A protein surface that mixes positive charges, negative charges and small greasy patches poses a chemical problem. A binder must cover the hydrocarbon while giving each polar group it buries a partner as good as the water it displaces. Here that surface belongs to a bacterial transcription factor of the ArsR/SmtB family, and the binder is an antibody Fv. All structures and binding outcomes below come from computation, and none from experiment.

Target sequence: MLNDNAEARDDAADPLDAIELQEMLLVLGDPVRFKIVKGLARLGEANCTRLDLPVSKSTATHHFQVLRNAGVISTRNEGTARLSTLREREMERRFPGFLKAVLQQQD

Starting design: VH: EVQLVESGGGLVQPGGSLRLSCAASGFDFDWYAMSWVRQAPGKGLEWVSLINLYDVTYYADSVKGRFIISRDNSKNTLYLQMNSLRAEDTAVYYCARNEKPRGFSVWGQGTTVTVSS VL: DIQLTQSPSFLSASVGDRVTITCRASQGIGSWLAWYQQKPGKAPKLLIYGASNLQSGVPSRFSGSGSGTEFKLTISSLQPEDFATYYCQQVYQIPPITFGQGTRLEIK

A model of the two together, with the target as the first chain:
Amino acid sequence: MLNDNAEARDDAADPLDAIELQEMLLVLGDPVRFKIVKGLARLGEANCTRLDLPVSKSTATHHFQVLRNAGVISTRNEGTARLSTLREREMERRFPGFLKAVLQQQD
Amino acid sequence: EVQLVESGGGLVQPGGSLRLSCAASGFDFDWYAMSWVRQAPGKGLEWVSLINLYDVTYYADSVKGRFIISRDNSKNTLYLQMNSLRAEDTAVYYCARNEKPRGFSVWGQGTTVTVSS
Amino acid sequence: DIQLTQSPSFLSASVGDRVTITCRASQGIGSWLAWYQQKPGKAPKLLIYGASNLQSGVPSRFSGSGSGTEFKLTISSLQPEDFATYYCQQVYQIPPITFGQGTRLEIK
């Protein structure tokens, strides 16, 4: 998936610097977005198809965009694929210990 | 300059235990997922286990319940605790760094585990 | 689990030959495939990742192609140092990560 937030790129502002913890909790509280984040942590990087999400591709694209806008993931093109990864270093910088606490929990 | 060095291999009887270590240097160890991969004599490569940077672990079915992968980031060291060892666990054990994009671009030299009566 | 089957299992060729090794996956894996070279007594070396991307430091005579279920590693002009066993690896499904059974390449 492409990064559609050209104005944020132009400002060079990191979305993570603007988002507060309670809003981040709402972002990750959605079951689909949580599954995306857990899948990316397991796989390293992925497109929508590889994560085998229980929603349509258009719905999955929306959830990727929400995660991207919050600064949780970044996306790059490789050939025809749009590949997303977790922004692990940036998340740890902004919210120390947060991703580890969330991702270590068993279902 | 990026290096992985395995140790702890040896001869052990069936039912025994052994702990492998992999010392990492030349990179930010904390920020990489790490794997163990093994190769039985004359055979192909078999993935054994992975631990990610959040300490979430995954195992091949053949070792699940017997092997425990762990890491100590303060020592830049990956471990594999191998319990209830069987003859089919005989192999060279490699540690490897998981990459983005995927593959194992950095491997250790391997340490040999022999499980024999 | 995703099975990877390499063909041929054994290949003998002359210096200068074009060599192709095929890896077939039991289900679609997109482009999530890597190729490794392993020489006797040594650890594997990553050649290709993402089906077609050449790893840094790997000679340009190596190339990868394919997507979905069928993938190929090609050596365009075989050199004496290319004697080795070659493995494909899928990372589409984790767990488990799986490897092909290997293709042993010998130089005539």
């Amino acid at each position: 998936m492409l990064n559609d937030n050209a104005e944020a790129r132009d400002d060079a502002a990191d979305p993570l610097d603007a988002i507060e913890l309670q809003e981040m909790l709402l972002v990750l509280g959605d079951p689909v977005r949580f599954k995306i984040v857990k899948g990316l942590a397991r796989l390293g990087e992925a497109n929508c198809t590889r994560l085998d999400l229980p929603v349509s591709k258009s719905t999955a694209t929306h959830h990727f965009q929400v995660l991207r806008n919050a600064g949780v993931i970044s996306t790059r093109n490789e050939g025809t694929a749009r590949l997303s990864t977790l922004r692990e270093r940036e998340m740890e910088r902004r919210f120390p210990g947060f991703l580890k606490a969330v991702l270590q929990q068993q279902d | 300059e990026v290096q992985l060095v395995e140790s702890g291999g040896g001869l052990v009887q069936p039912g025994g235990s052994l702990r492998l270590s992999c010392a990492a240097s030349g990179f930010d160890f904390d920020w990489y997922a790490m794997s163990w991969v093994r190769q039985a004599p004359g055979k192909g490569l078999e993935w054994v286990s992975l631990i990610n940077l959040y300490d979430v672990t995954y195992y091949a079915d053949s070792v699940k319940g017997r092997f425990i992968i762990s890491r100590d980031n303060s020592k830049n060291t990956l471990y594999l605790q191998m319990n209830s060892l069987r003859a089919e666990d005989t192999a060279v054990y490699y540690c490897a760094r998981n990459e983005k994009p995927r593959g194992f671009s950095v491997w250790g030299q391997g340490t040999t585990v022999t499980v024999s009566s | 689990d995703i099975q990877l089957t390499q063909s041929p299992s054994f290949l003998s060729a002359s210096v200068g030959d074009r060599v192709t090794i095929t890896c077939r996956a039991s289900q679609g894996i997109g482009s999530w495939l890597a190729w490794y070279q392993q020489k006797p007594g040594k650890a594997p070396k990553l050649l290709i990742y993402g089906a077609s991307n050449l790893q840094s430091g790997v000679p340009s005579r190596f190339s990868g192609s394919g997507s979905g279920t069928e993938f190929k590693l090609t050596i365009s002009s075989l050199q004496p140092e290319d004697f080795a066993t070659y493995y494909c690896q899928q990372v589409y499904q984790i767990p488990p990560i799986t490897f092909g059974q290997g293709t042993r390449l010998e130089i005539k």

Numbering is sequential along each chain, with no antibody scheme applied. Binder residues are labelled VH or VL, and unlabelled residues belong to the target.

In the starting model, VH Tyr54 lies against Ala41, Glu88, Leu99, Lys100 and Leu103, all in target helices. Salt bridges join VH Asp28 to Arg89, VH Asp55 to target Lys100, and VH Lys100 to Glu88. The light chain gathers around Arg42, Glu45 and Arg50.

The first mutant changes VH Leu53 to Ile in CDR-H2 and VH Ser105 to Asp in CDR-H3. The predicted effect on binding is favorable. Isoleucine rests against Glu88 as leucine does, and neither residue at VH 105 holds a steady target contact. The contacts do not explain the gain, and neither substitution can be credited alone. Both are carried forward.

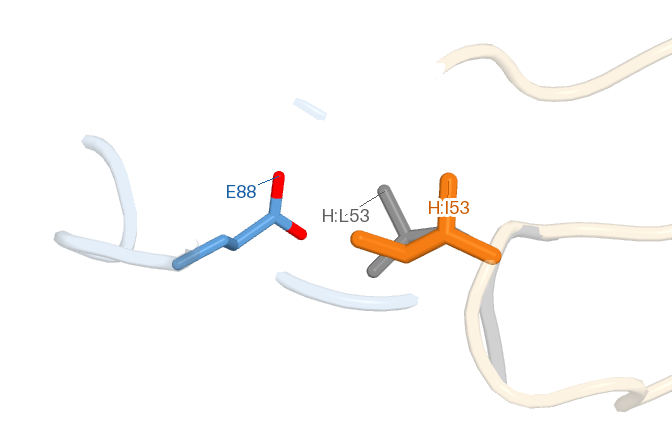
VH Leu53 to Ile beside target Glu88, with the old side chain gray, the new one orange and the target blue, as in all the close-ups. The close-ups each come from a single predicted structure, whose polar contacts are dashed; the text counts only contacts that most of the models share.

With VH Asn52 to Asp, in CDR-H2, computed target engagement improves on the best design so far. The asparagine only grazes Ala41, and the aspartate has no lasting target contact, but VH Lys100 gains a hydrogen bond to the Ala41 backbone. The benefit may be indirect, with the new charge helping to position nearby residues. This substitution is kept.

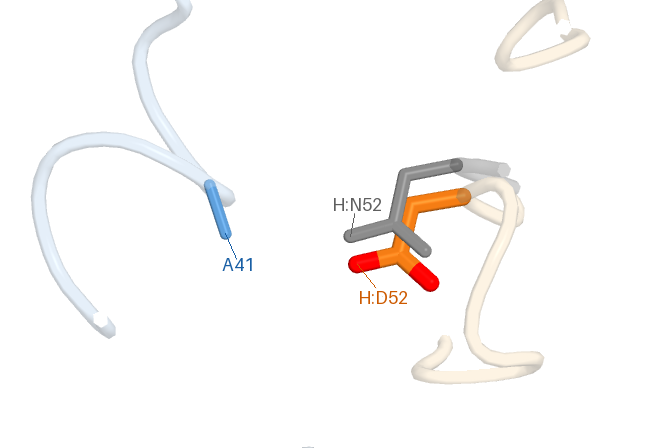
VH Asn52 to Asp, with target Ala41.

Changing VH Tyr54 to Leu and VH Asp55 to Phe makes the binder far less sticky in the prediction. By now the tyrosine adds a hydrogen bond with Glu88 to its broad packing and its backbone bond to Gln104, while the aspartate pairs with target Lys100. The mutant yields no reliable bound structure, so the two losses cannot be separated. Both original residues stay.

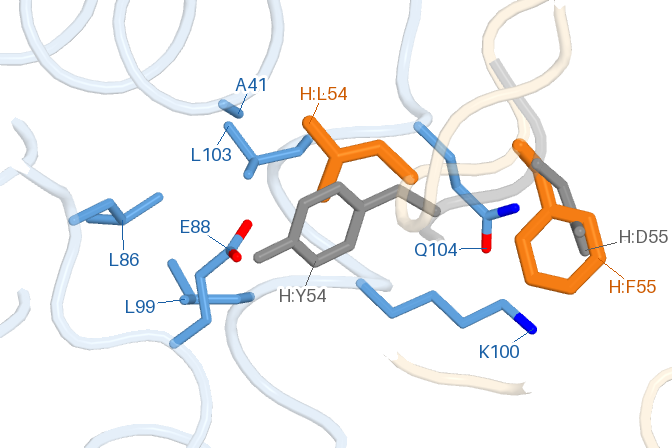
VH Tyr54 to Leu and VH Asp55 to Phe, laid onto the earlier design's pose near target Glu88, Leu99, Lys100 and Leu103.

In this binder, VH Tyr54 to Ser is predicted to reduce binding sharply. Again the complex cannot be modelled with confidence. Serine keeps a hydroxyl but is presumably too short to cover Leu99 and Leu103 or reach Glu88.

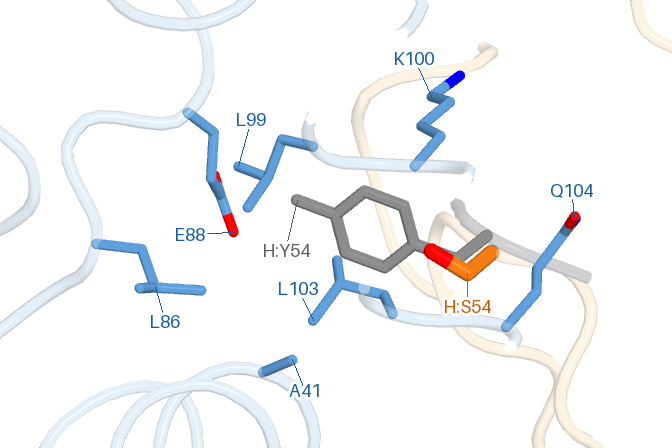
VH Tyr54 to Ser, with target Ala41, Glu88, Leu99 and Leu103.

When VH Tyr54 is changed to Arg, the hold on the target is expected to weaken greatly. No dependable pose emerges. Arginine has length, but it would bring a positive charge among leucines and close to target Lys100, plausibly a poor trade for an aromatic ring.

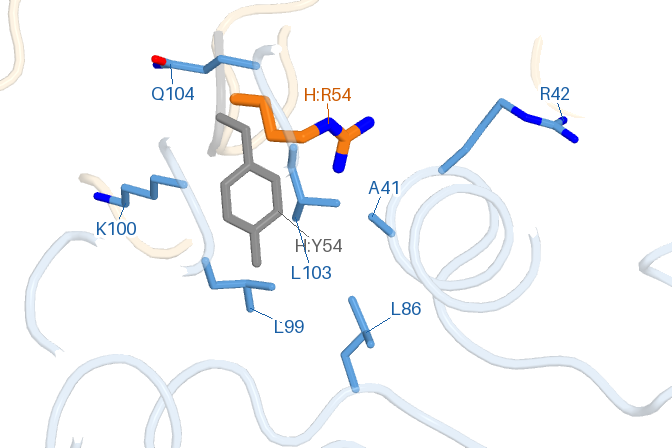
VH Tyr54 to Arg, with target Arg42, Leu99, Lys100 and Leu103.

Predicted affinity after VL Val91 to Phe, in CDR-L3, stands about level with that of the best design so far. Both residues hydrogen-bond to Arg50 through their backbone, and the ring adds no contact. Valine stays.

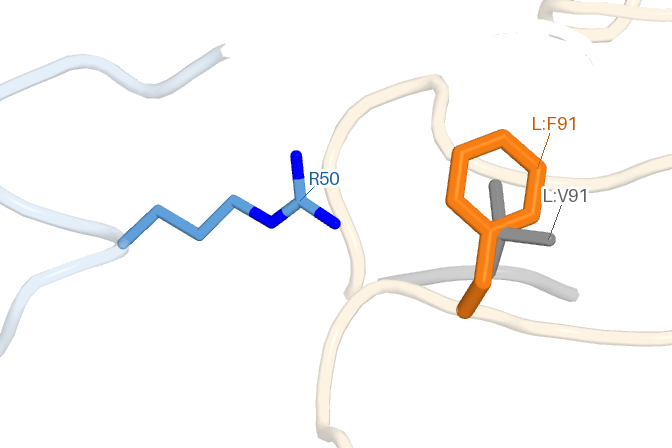
VL Val91 to Phe, with target Arg50.

For VL Val91 to Gln, the computed effect on binding is essentially null. The same bond to Arg50 persists, and valine is again retained. A main-chain interaction can survive very different side chains, provided the loop keeps its shape.

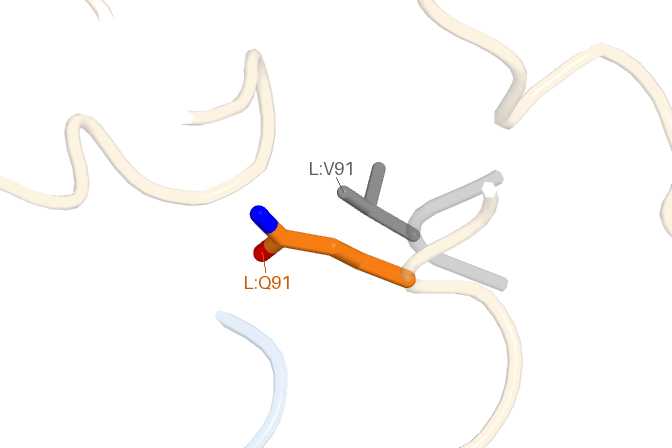
VL Val91 to Gln, with no target residue close enough to be drawn.

Combining VH Tyr54 to Phe with VL Ile94 to Leu, in CDR-L3, leaves modelled engagement far below the best design so far. Phenylalanine preserves most of the packing but loses the Ala41 contact and the hydrogen bonds to Glu88 and Gln104. Isoleucine packs against Leu43 and bonds through its backbone to Arg42, whereas leucine merely brushes Arg42. Either conservative change could be responsible, and neither is kept.

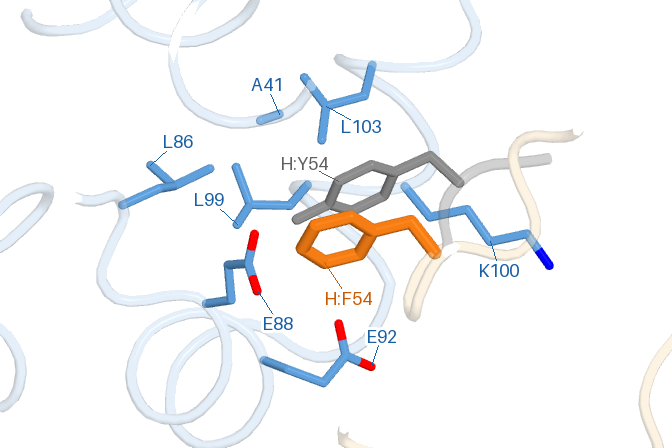
VH Tyr54 to Phe, with target Ala41, Glu88, Leu99, Lys100 and Leu103.

Changing VH Ile53 to Arg leaves the binder about as sticky as before in the model. Packing against Glu88 gives way to glancing contact with Glu88 and target Lys100. An opposite charge nearby does not guarantee a salt bridge, and none forms. Isoleucine stays.

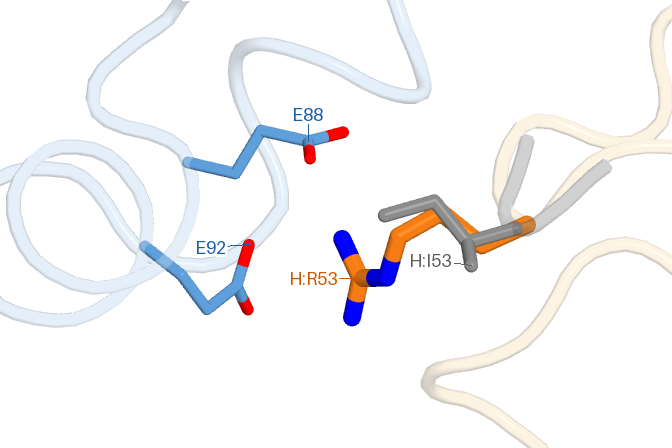
VH Ile53 to Arg, with target Glu88 and Glu92.

In CDR-H2, VH Tyr58 to Gly is predicted to leave binding about unchanged. The ring's contact with Arg42 disappears, which suggests that it contributes little. With nothing gained, tyrosine remains.

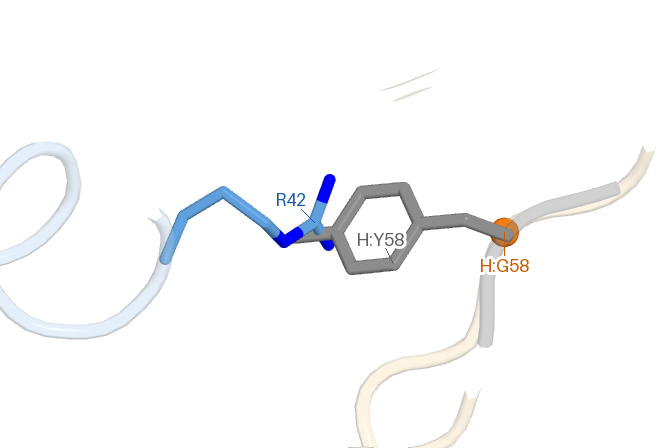
VH Tyr58 to Gly, with target Arg42.

When VH Tyr54 to Val and VH Tyr58 to Phe are applied together, predicted binding weakens severely. No trustworthy pose remains for either residue. Since VH 58 tolerates losing its entire ring, the small valine at VH 54 is the likelier cause, though the pair does not isolate it.

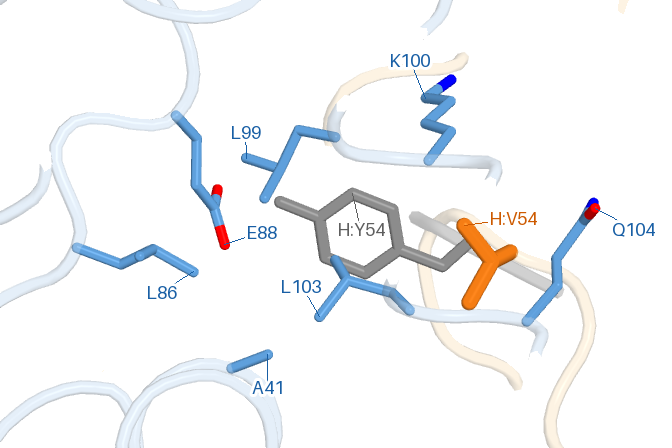
VH Tyr54 to Val, with target Ala41, Glu88, Leu99 and Leu103.

Computed affinity after VH Gly103 to Asn, in CDR-H3, stands far above that of the best design so far. Neither residue makes steady contact with the target, but the neighbors change. VH Lys100 trades its bond to Ala41 for a backbone-to-backbone hydrogen bond with Glu45 and a salt bridge with Glu88. The backbone of VH Pro101 bonds to Arg50, while VH Tyr54 lets go of Glu88. Glycine is unusually flexible, so replacing it may settle the loop into a better-fitting shape. The asparagine is carried forward.

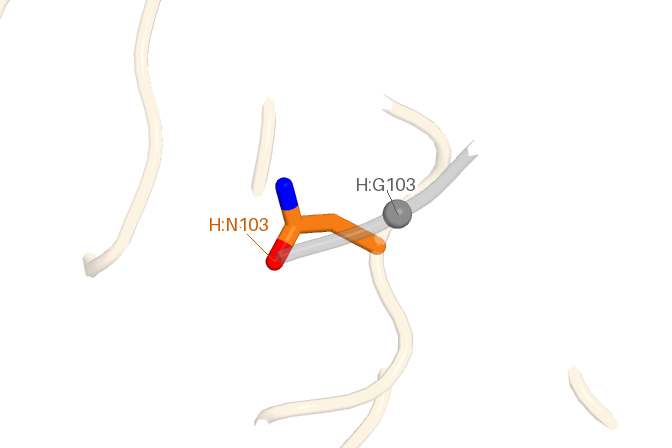
VH Gly103 to Asn, with no target residue close enough to be drawn.

For VL Ile94 to Tyr, the predicted effect on binding is strongly unfavorable. Tyrosine keeps isoleucine's contacts and adds packing on Arg42 and a hydrogen bond to its backbone. Elsewhere, VH Tyr54 regains its Glu88 bond and VH Lys100 meets Thr85. These contacts do not account for the loss, a reminder that more contacts need not mean a better fit. Isoleucine stays.

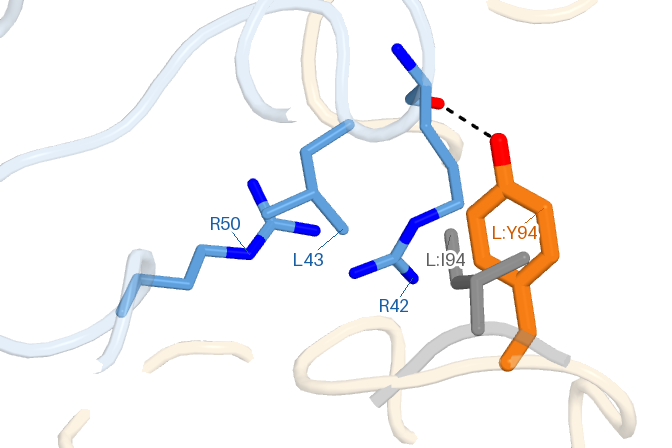
VL Ile94 to Tyr, with target Arg42, Leu43 and Arg50.

With VH Tyr58 to Asp, modelled engagement falls below the best design so far. A salt bridge replaces the packing on Arg42, and VH Tyr54 returns to Glu88. However, VH Asp55 stops packing on target Lys100, and VH Lys100 loses its backbone bond to Glu45. Given that glycine is tolerated in the earlier design, the cost probably comes from the added charge and these shifts more than from the missing ring. Tyrosine stays.

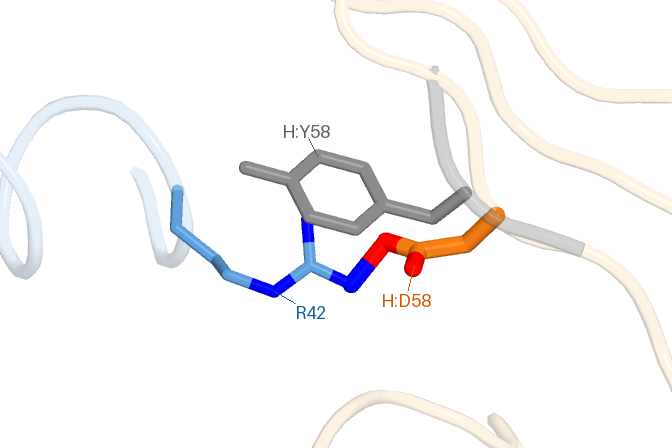
VH Tyr58 to Asp, with target Arg42.

Changing VH Pro101 to Tyr, in CDR-H3, makes the binder no more or less sticky, as far as the prediction can tell. Tyrosine keeps proline's contacts and adds hydrogen bonds to Glu45, Arg76 and Glu78, while VL Tyr92 picks up Thr49. But VH Lys100 switches its salt bridge from Glu88 to Glu45 and approaches the like-charged Arg76, and VL Trp32 leaves Glu45. Gains and losses seem to cancel, and proline remains.

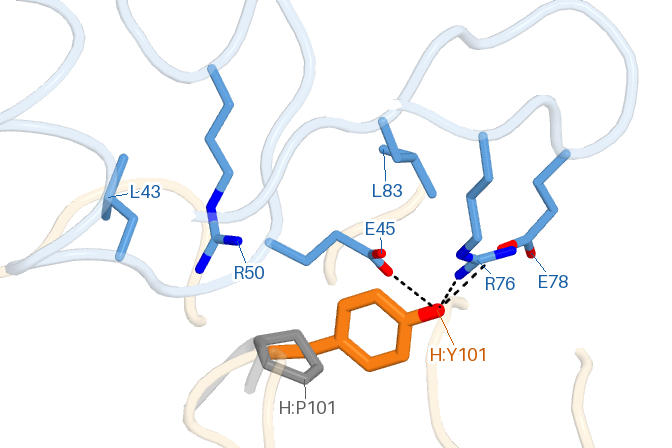
VH Pro101 to Tyr, with target Glu45, Arg50, Arg76 and Glu78.

In CDR-L1, VL Trp32 to Tyr is predicted to reduce binding. Tryptophan spans Glu45, Ala46, Arg50 and Leu83, whereas tyrosine reaches only Arg50, albeit with a hydrogen bond. The backbone bonds from VH Lys100 to Glu45 and VH Pro101 to Arg50 also vanish. The larger ring may therefore help seat CDR-H3, and it is retained.

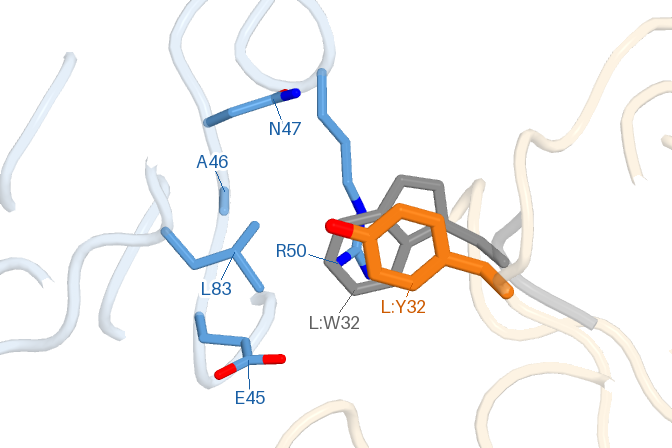
VL Trp32 to Tyr, with target Glu45, Ala46, Arg50 and Leu83.

When VH Asp52 reverts to Asn and VL Trp32 changes to Phe, binding is expected to weaken. Asparagine bonds to the Ala41 backbone, which aspartate only skims, and phenylalanine keeps Arg50 and Leu83 but misses Glu45 and Ala46. The same two CDR-H3 backbone bonds disappear, as does the packing of VH Asp55. This echoes the result with tyrosine at VL 32, although either substitution may contribute. Neither is adopted.

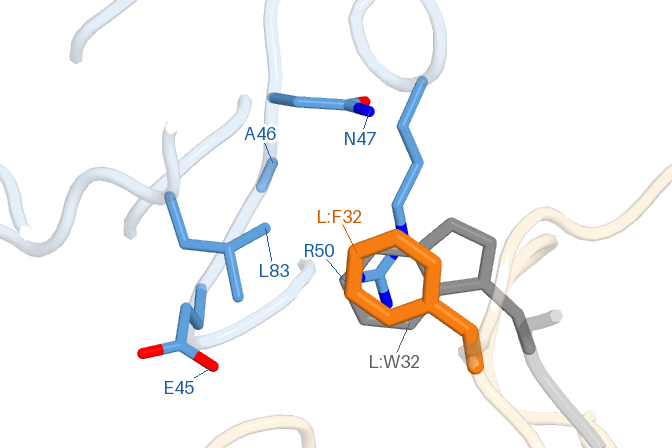
VL Trp32 to Phe, with target Glu45, Ala46, Arg50 and Leu83.

The best design overall carries VH Asn52 to Asp, VH Leu53 to Ile, VH Gly103 to Asn and VH Ser105 to Asp. Its interface is modelled with confidence, and its predicted binding is far better than that of the starting design.

Final design: VH: EVQLVESGGGLVQPGGSLRLSCAASGFDFDWYAMSWVRQAPGKGLEWVSLIDIYDVTYYADSVKGRFIISRDNSKNTLYLQMNSLRAEDTAVYYCARNEKPRNFDVWGQGTTVTVSS VL: DIQLTQSPSFLSASVGDRVTITCRASQGIGSWLAWYQQKPGKAPKLLIYGASNLQSGVPSRFSGSGSGTEFKLTISSLQPEDFATYYCQQVYQIPPITFGQGTRLEIK

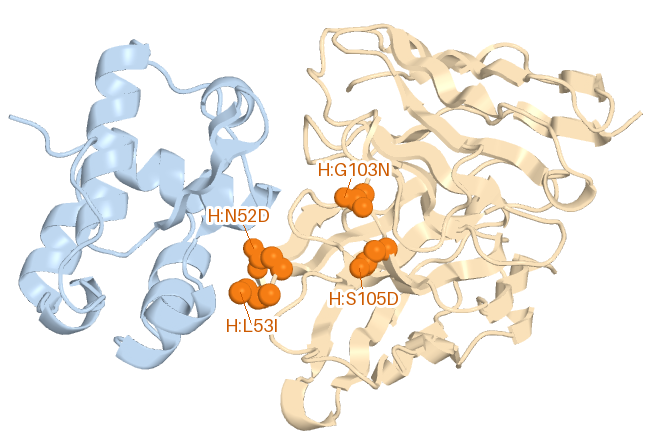
The whole final complex, with the target pale blue, the binder pale orange and the side chains that differ from the start as orange spheres.

For this target, the predictions favor three anchors: tyrosine at VH 54 over Ala41, Leu99 and Leu103, tryptophan at VL 32 across Glu45, Ala46, Arg50 and Leu83, and compact, branched isoleucine at VL 94 against Leu43. Around them, VH Asp28, Asp55 and Lys100 pair with opposite charges and VH Trp31 covers Glu88, Arg89 and Glu92, though none of these is tested alone. The models also favor Asp at VH 52 and Asn at VH 103, which probably act by arranging the loops, letting CDR-H3 make backbone bonds to Glu45 and Arg50.

VH 53, VH 101 and VL 91 accept the alternatives tried without predicted gain, and VH 58 can spare its ring. The predictions argue against small or charged residues at VH 54, a smaller ring at VL 32, a bulky one at VL 94 and an acid at VH 58. A new hydrogen bond or salt bridge should be weighed against whatever it displaces elsewhere.